# A minibinder against an Hpt domain protein

The target was an Hpt domain protein from Marinilabiliaceae.

Target sequence: MIEKIKKGFINDTLNDLKTIENDLNADMANNAPEGVVEKVFMTVHKIKGTAPMVGIEGLDDIAVKMERVYNAIRNGNLSLSEEIVSNTMKLIPALKAELSNIQQNNLDSEDVNKSLRFFESLI

Starting binder sequence: SAREMVRRIAERVRREMEDEVRRDPAKRPIFRYLQKIFNELIEQGDKINIDEVIEELVERMSKTKDDFARALGEALRRAFREVKREE

Backbone model:
């Protein structure tokens, strides 16, 4: 089985998500927004394309919606805003939870759903 | 051998997809993870059922929302069928 590759994917992706959180919390988006935008895009793009390979489910709805928004930002069709950053900071824990514990039974998704609807309204 | 079968599958997938991957940096991490899986299958060799792992991998990749990952899964499926036919 490919459990070694799955574990590596989870660890690498959790590290990427933590780095994104640190960058956004450190006000890095205001100082170097292209770097943070690219990092978010590449991370969720990788999740969308690679998680199914290793048997991880439940990430694609979040990853697809975040990817669409951040792709628009990196292409100049949408500006990074405090509202986008705030909603990103609500979606990242949901991704981390799915990567860390697929058996999460009591996830409160109301804030996640609000953030997803906000991203949907932008495209 | 199991190892040789995986090497032939990996080479067919690489030949089919390498130009597209070279032109688009966003596709490289996805392609690279498939290469990591091939390398693990080669390392395991006869310790695992290679056919079952590849069949499961093709099925998983067919369900992805990512267009490139789905195309990559189709390339894997074709390569697997061709190599098996040659046995």
């Amino acid at each position: 089985m490919i459990e070694k590759i799955k574990k590596g994917f989870i660890n690498d992706t959790l590290n990427d998500l933590k780095t994104i959180e640190n960058d956004l919390n450190a006000d890095m988006a205001n100082n170097a927004p292209e770097g943070v935008v690219e990092k978010v895009f590449m991370t969720v793009h990788k999740i969308k394309g690679t998680a199914p390979m290793v048997g991880i489910e439940g990430l694609d709805d979040i990853a697809v919606k975040m990817e669409r928004v951040y792709n628009a930002i990196r292409n100049g069709n949408l500006s990074l805003s405090e509202e986008i950053v705030s909603n990103t900071m609500k979606l990242i824990p949901a991704l981390k939870a799915e990567l860390s514990n697929i058996q999460q039974n009591n996830l409160d998704s109301e804030d996640v759903n609000k953030s997803l609807r906000f991203f949907e309204s932008l495209i | 051998s199991a190892r040789e079968m995986v090497r032939r599958i990996a080479e067919r997938v690489r030949r089919e997809m390498e130009d597209e991957v070279r032109r688009d940096p966003a596709k490289r991490p996805i392609f690279r993870y498939l290469q990591k899986i091939f390398n693990e299958l080669i390392e395991q060799g006869d310790k695992i059922n290679i056919d079952e792992v590849i069949e499961e991998l093709v099925e998983r990749m067919s369900k992805t929302k990512d267009d490139f990952a789905r195309a990559l899964g189709e390339a894997l499926r074709r390569a697997f069928r061709e190599v098996k036919r040659e046995e």

All structures and binding effects described here were predicted by computation, not measured in a laboratory.

## 1. Lys27Leu

Lys27, in helix 2 of the starting binder, only grazed target His45. Leucine was predicted to be tolerated without benefit, so the starting design remained the reference. The new side chain was equally peripheral. Binder Thr64 lost its hydrogen bond to the backbone of target Lys48, at no evident cost.

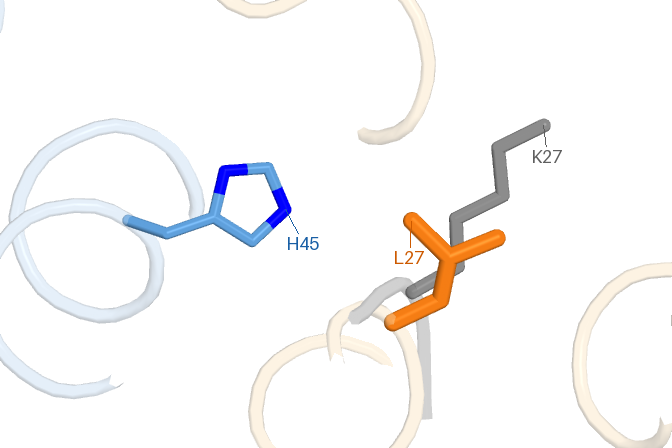
Lys27Leu beside target His45, with the old side chain in gray, the new one in orange and the target in blue. Throughout, dashed lines are the polar contacts of just the one model drawn; only those that persist from model to model count as bonds in the text.

## 2. Glu56Tyr/Asp66Gln

Binder Glu56, in helix 3, made no lasting target contact. Loop residue Asp66 lay against target Lys48 and Gly49, forming a salt bridge with the lysine despite the nearby target Glu67. The mutant came out far behind in the prediction, and its binding geometry could not be modelled reliably. Losing the salt bridge was a plausible cause, although neither mutation was tested alone.

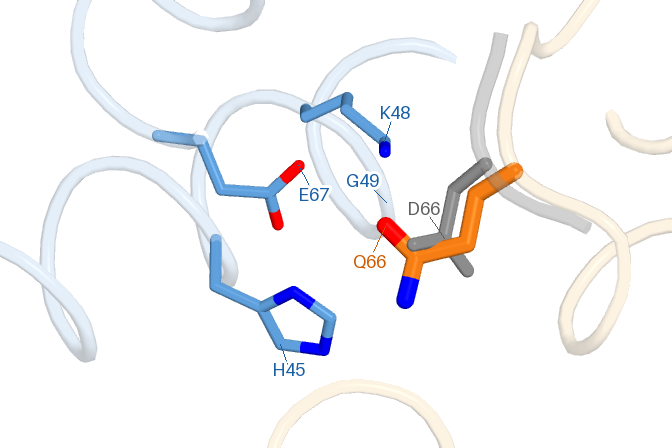
Asp66Gln with target His45, Lys48, Gly49 and Glu67.

## 3. Ala69Asn

Ala69, in binder helix 4, rested on target Gly49. Asparagine was predicted to be severely damaging. It formed a hydrogen bond to that glycine's backbone, while binder Thr64 lost its own bond to the target. Glycine lets a neighboring helix approach closely, so there was probably little room for a larger, polar group.

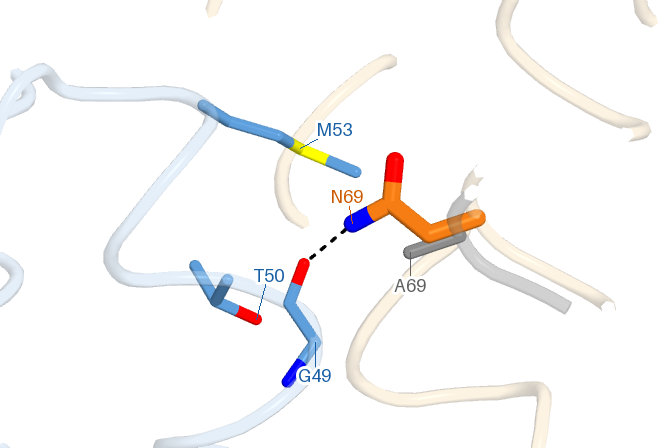
Ala69Asn facing target Gly49, Thr50 and Met53.

## 4. Ala26Leu/Leu41Met

Both mutations lay in binder helix 2. Ala26 touched target Phe41 and hydrogen-bonded through its backbone to target His45, whereas Leu41 had no stable partner on the target. The pair came out ahead in the prediction and became the reference.

Leu26 kept the bond and spread across target Phe41, Met42 and His45, while Met41 reached target Met1. The added nonpolar contact probably outweighed losses elsewhere, including a hydrogen bond from binder Tyr33 to target Asp12. Neither mutation could be credited separately.

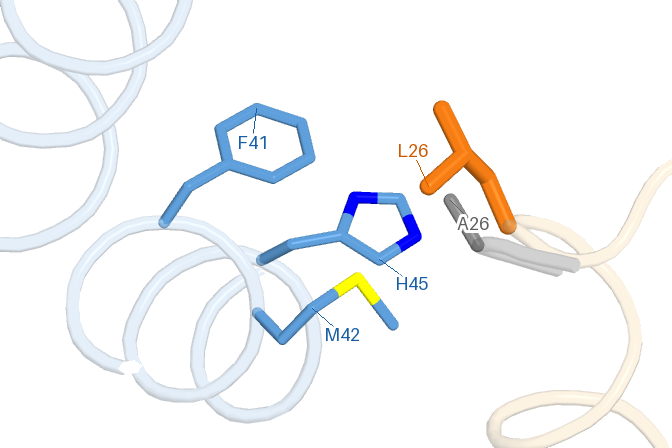
Ala26Leu against target Phe41, Met42 and His45.

## 5. Pro25Arg/Ala69Pro

Binder Pro25, in helix 2, had no consistent target contact, and Ala69 sat against target Gly49. Replacing both was predicted to be damaging. Arg25 formed a salt bridge with target Glu38 but approached the like-charged target Arg74. Pro69 still touched the glycine, yet binder Thr64 and Lys65 lost contacts. Charge repulsion or distortion of helix 4 by proline could have been responsible.

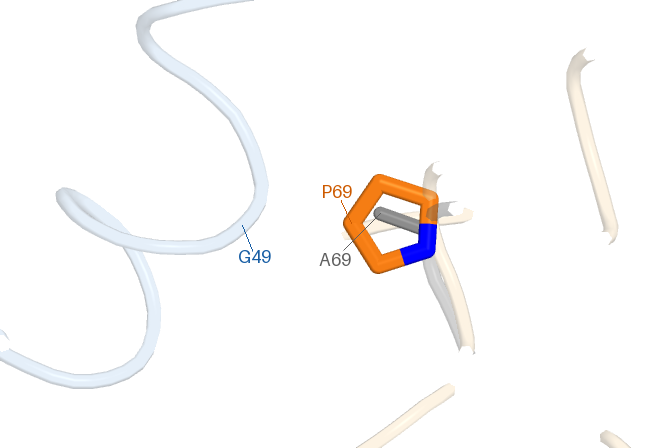
Ala69Pro next to target Gly49.

## 6. Leu26Phe

Binder Leu26 covered target Phe41, Met42 and His45. With phenylalanine there, the design fell behind the reference in the prediction. The backbone hydrogen bond survived, but the ring lay against target Arg74 instead of His45. This single mutation suggested that leucine's branched shape fitted the patch better than a flat, larger ring.

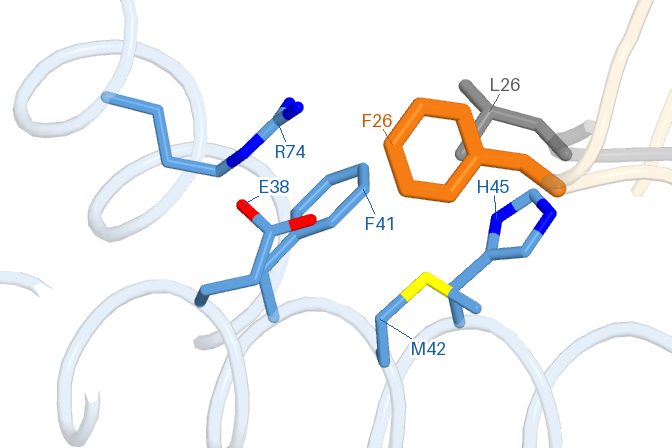
Leu26Phe among target Glu38, Phe41, Met42, His45 and Arg74.

## 7. Leu34Tyr/Leu57Ala

Binder Leu34, in helix 2, brushed target Met53, while Leu57, in helix 3, pressed against it. The combination was predicted to be damaging. Tyr34 engaged the methionine, but Ala57 no longer reached the target, and binder Arg60, Thr64 and Lys65 lost contacts. The tyrosine may have failed to compensate for the shortened side chain, or may itself have disturbed the fit.

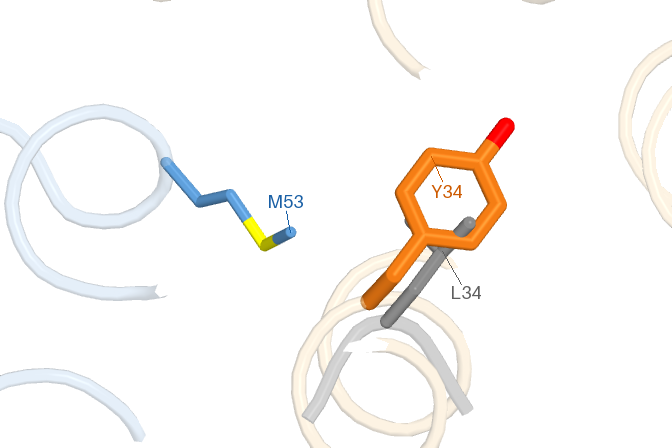
Leu34Tyr beside target Met53.

## 8. Ile30Met

Ile30, in binder helix 2, lay over target Gly49. Methionine came out level in the prediction and was not retained. It additionally reached target His45, while binder Arg60 lost its contact with target Pro52 and its hydrogen bond to the target backbone. Gains and losses apparently balanced.

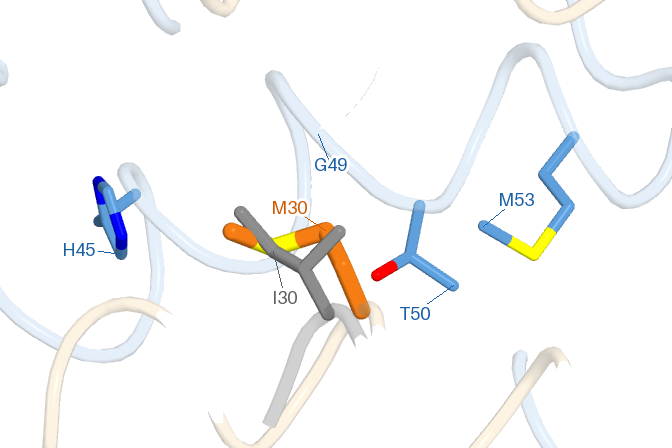
Ile30Met with target His45, Gly49, Thr50 and Met53.

## 9. Thr64Phe

In the binder loop, Thr64 touched target Pro52 and hydrogen-bonded to the backbone of target Lys48. The prediction placed this mutant far behind the reference. Phe64 contacted target Gly49, Pro52 and Met53 but had no hydroxyl to offer. Because Lys27Leu had lost the same bond harmlessly, the ring's bulk in a close-fitting loop was probably part of the problem.

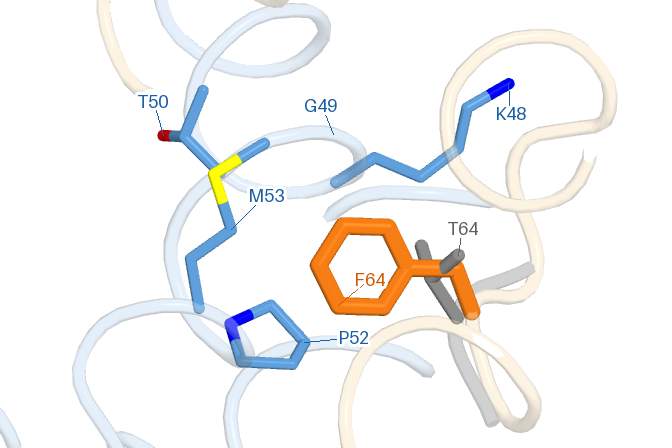
Thr64Phe near target Lys48, Gly49, Thr50, Pro52 and Met53.

## 10. Pro25Phe/Leu26Ser

Binder Pro25 lacked a regular target partner, while Leu26 occupied the patch formed by target Phe41, Met42 and His45. This mutant came out behind in the prediction. Phe25 merely skimmed target Met42, and Ser26 retained leucine's partners and backbone bond. The contacts alone did not explain the decline, although a small, polar serine would be expected to bury less nonpolar surface.

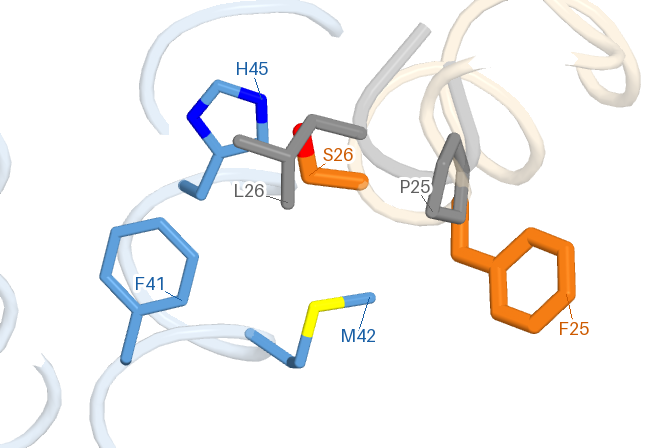
Pro25Phe/Leu26Ser with target Phe41, Met42 and His45.

## 11. Asp66Tyr/Leu72Val

Binder Asp66 supplied the salt bridge to target Lys48, and Leu72, in helix 4, lightly touched target Met53. Together, the mutations were predicted to be damaging. Tyr66 lay against target His45, Lys48 and Gly49 without pairing charges, Val72 made no lasting contact, and binder Ala69 left the glycine. The result again suggested a role for aspartate, though a second mutation again clouded the inference.

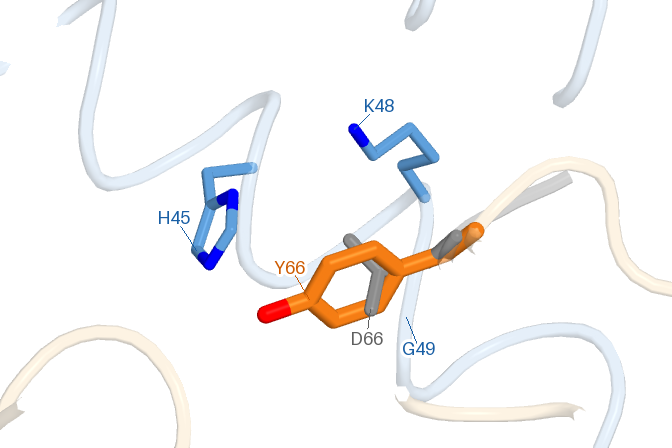
Asp66Tyr against target His45, Lys48 and Gly49.

## 12. Tyr33Phe

Tyr33, in binder helix 2, sat among target Ile5, Phe9 and Thr50, with no hydrogen bond to target Asp12 in the reference. Removing its hydroxyl was predicted to be advantageous, and this mutant became the new reference.

Phe33 kept those neighbors and added target Met53 and Val54, while binder Ile37 shifted from target Ile5 to Met53. Burying a hydroxyl without a partner is costly, so the purely nonpolar ring probably settled more readily into this largely hydrophobic site.

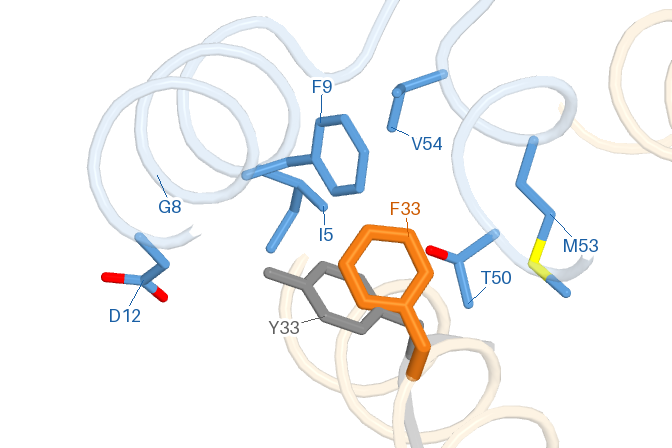
Tyr33Phe among target Ile5, Gly8, Phe9, Asp12, Thr50, Met53 and Val54.

## 13. Ile9Val/Pro29Ile

Binder Ile9, in helix 1, lay away from the interface, and Pro29, in helix 2, touched target Lys46. The pair was predicted to be tolerated, leaving the reference unchanged. Val9 stayed out of contact, while Ile29 kept the lysine and added target Met42, apparently too little to matter.

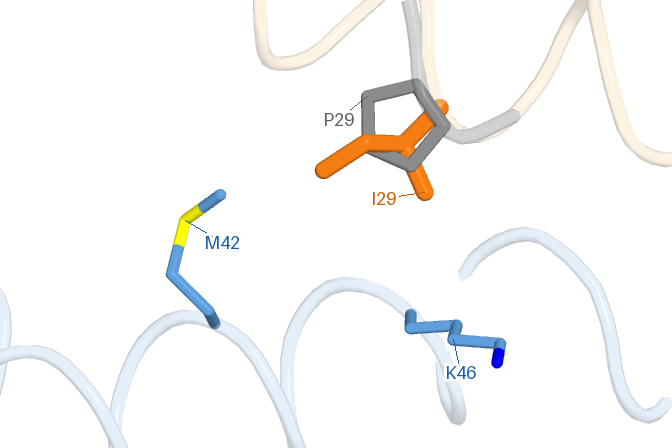
Pro29Ile beside target Met42 and Lys46.

## 14. Arg60Leu

Arg60, in binder helix 3, contacted target Pro52 and Gly55 and hydrogen-bonded to the backbone of target Met53. Leucine came out about even in the prediction and was not adopted. It kept only the glycine contact, while binder Glu40 gained a salt bridge with target Lys4. Either arginine's interactions were worth little or the new bridge offset their loss.

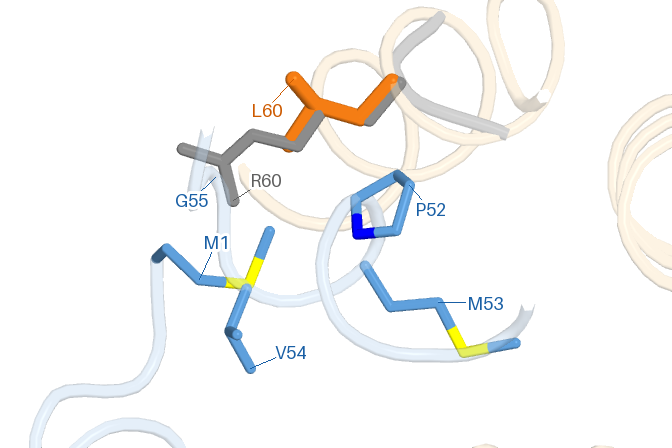
Arg60Leu with target Met1, Pro52, Met53, Val54 and Gly55.

## 15. Glu40Gln/Leu57Tyr

Binder Glu40, in helix 2, lay along target Lys4 and Ile5, and binder Leu57 met target Met53. The prediction put this mutant behind the reference. Gln40 touched target Ile2 and Ile5, and Tyr57 remained on the methionine. Removing a negative charge near the lysine or crowding the methionine with a ring could each have contributed.

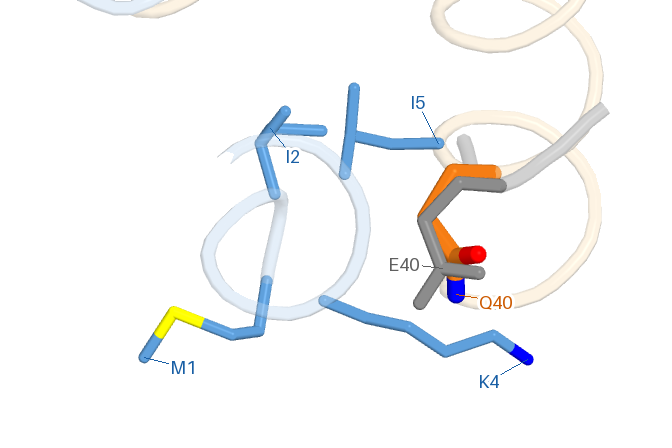
Glu40Gln near target Met1, Ile2, Lys4 and Ile5.

## 16. Ile9Val

Binder Ile9, which had no target partner, was now mutated alone. Valine was predicted to be neutral and was not carried forward. It likewise made no contact, and the binder's fold presumably accommodated the slightly smaller side chain.

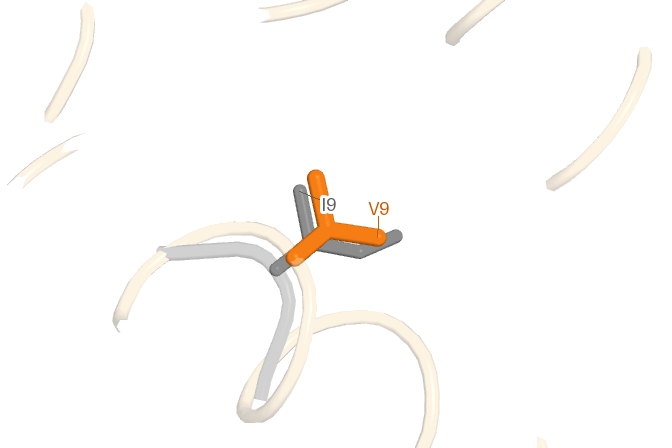
Ile9Val, with no target residue close enough to be drawn.

## 17. Arg60Asn

Binder Arg60 still spanned target Pro52 and Gly55 and bonded to the backbone of target Met53. Asparagine was predicted to be tolerated, and the reference stood. Asn60 made only glancing contact with these residues, and the salt bridge between binder Glu40 and target Lys4 reappeared. As with leucine, arginine seemed dispensable, perhaps through the same compensation.

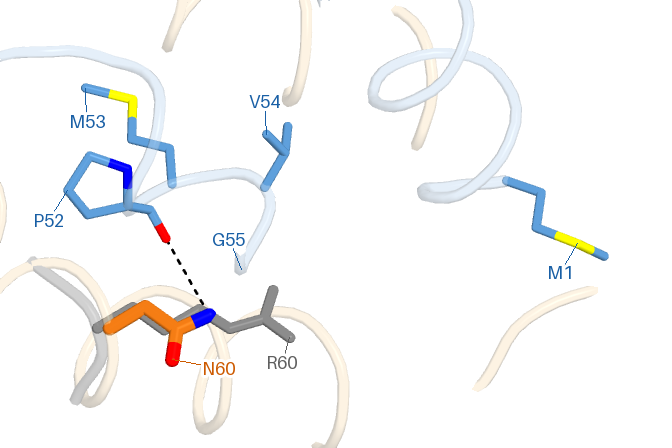
Arg60Asn with target Met1, Pro52, Met53, Val54 and Gly55.

## 18. Leu26Trp/Leu57Asn

Binder Leu26 lay on target Phe41, Met42 and His45, and binder Leu57 on target Met53. The double mutation was predicted to be strongly damaging. Trp26 preserved leucine's contacts, but Asn57 only grazed target Ile2 and Met53, and binder Arg60 lost its hydrogen bond. Poorer nonpolar cover of the methionine was a likely factor, although Leu26Phe suggested that the large ring could also have hurt.

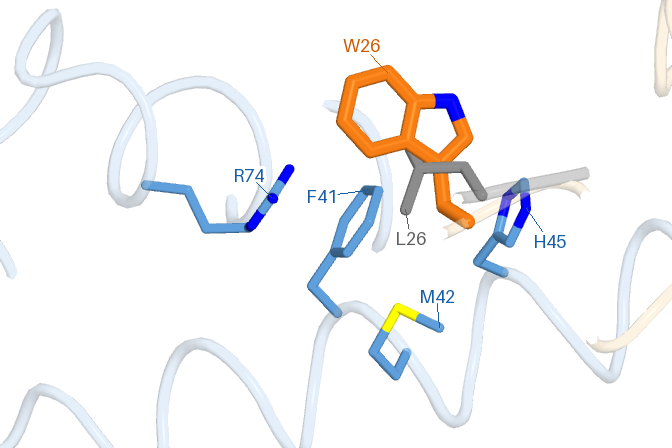
Leu26Trp among target Phe41, Met42, His45 and Arg74.

## The final design and what the target favored

The best design carried Ala26Leu/Tyr33Phe/Leu41Met. It came out far ahead of the starting binder in the prediction, with a confidently modelled interface.

Final binder sequence: SAREMVRRIAERVRREMEDEVRRDPLKRPIFRFLQKIFNEMIEQGDKINIDEVIEELVERMSKTKDDFARALGEALRRAFREVKREE

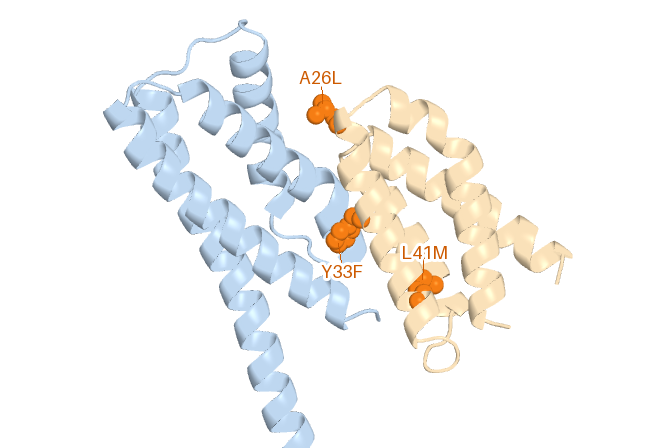
The final complex, with the target in pale blue, the binder in pale orange and side chains that differ from the start as orange spheres.

The predictions favored well-fitted nonpolar side chains on binder helix 2. The clearest case was phenylalanine at position 33, against target Ile5, Phe9, Thr50, Met53 and Val54. Leucine was preferred at binder position 26, over target Phe41, Met42 and His45. Binder Ile37, Leu57 and Met61 surrounded target Met53, and every mutant that replaced Leu57 fell behind, though always alongside another mutation. Binder Met41 had no regular contact in the final interface, leaving its value uncertain.

Around target Lys48 and Gly49, the predictions favored compact binder residues: threonine at 64, alanine at 69 and, less certainly, a salt-bridging aspartate at 66. Binder positions 9, 27, 29, 30 and 60 accepted the replacements tried without gain. The predictions argued against added bulk at binder positions 64 and 69, an aromatic ring at 26 and, more tentatively, loss of the charge at 66 or the leucine at 57, even when the mutant made new contacts.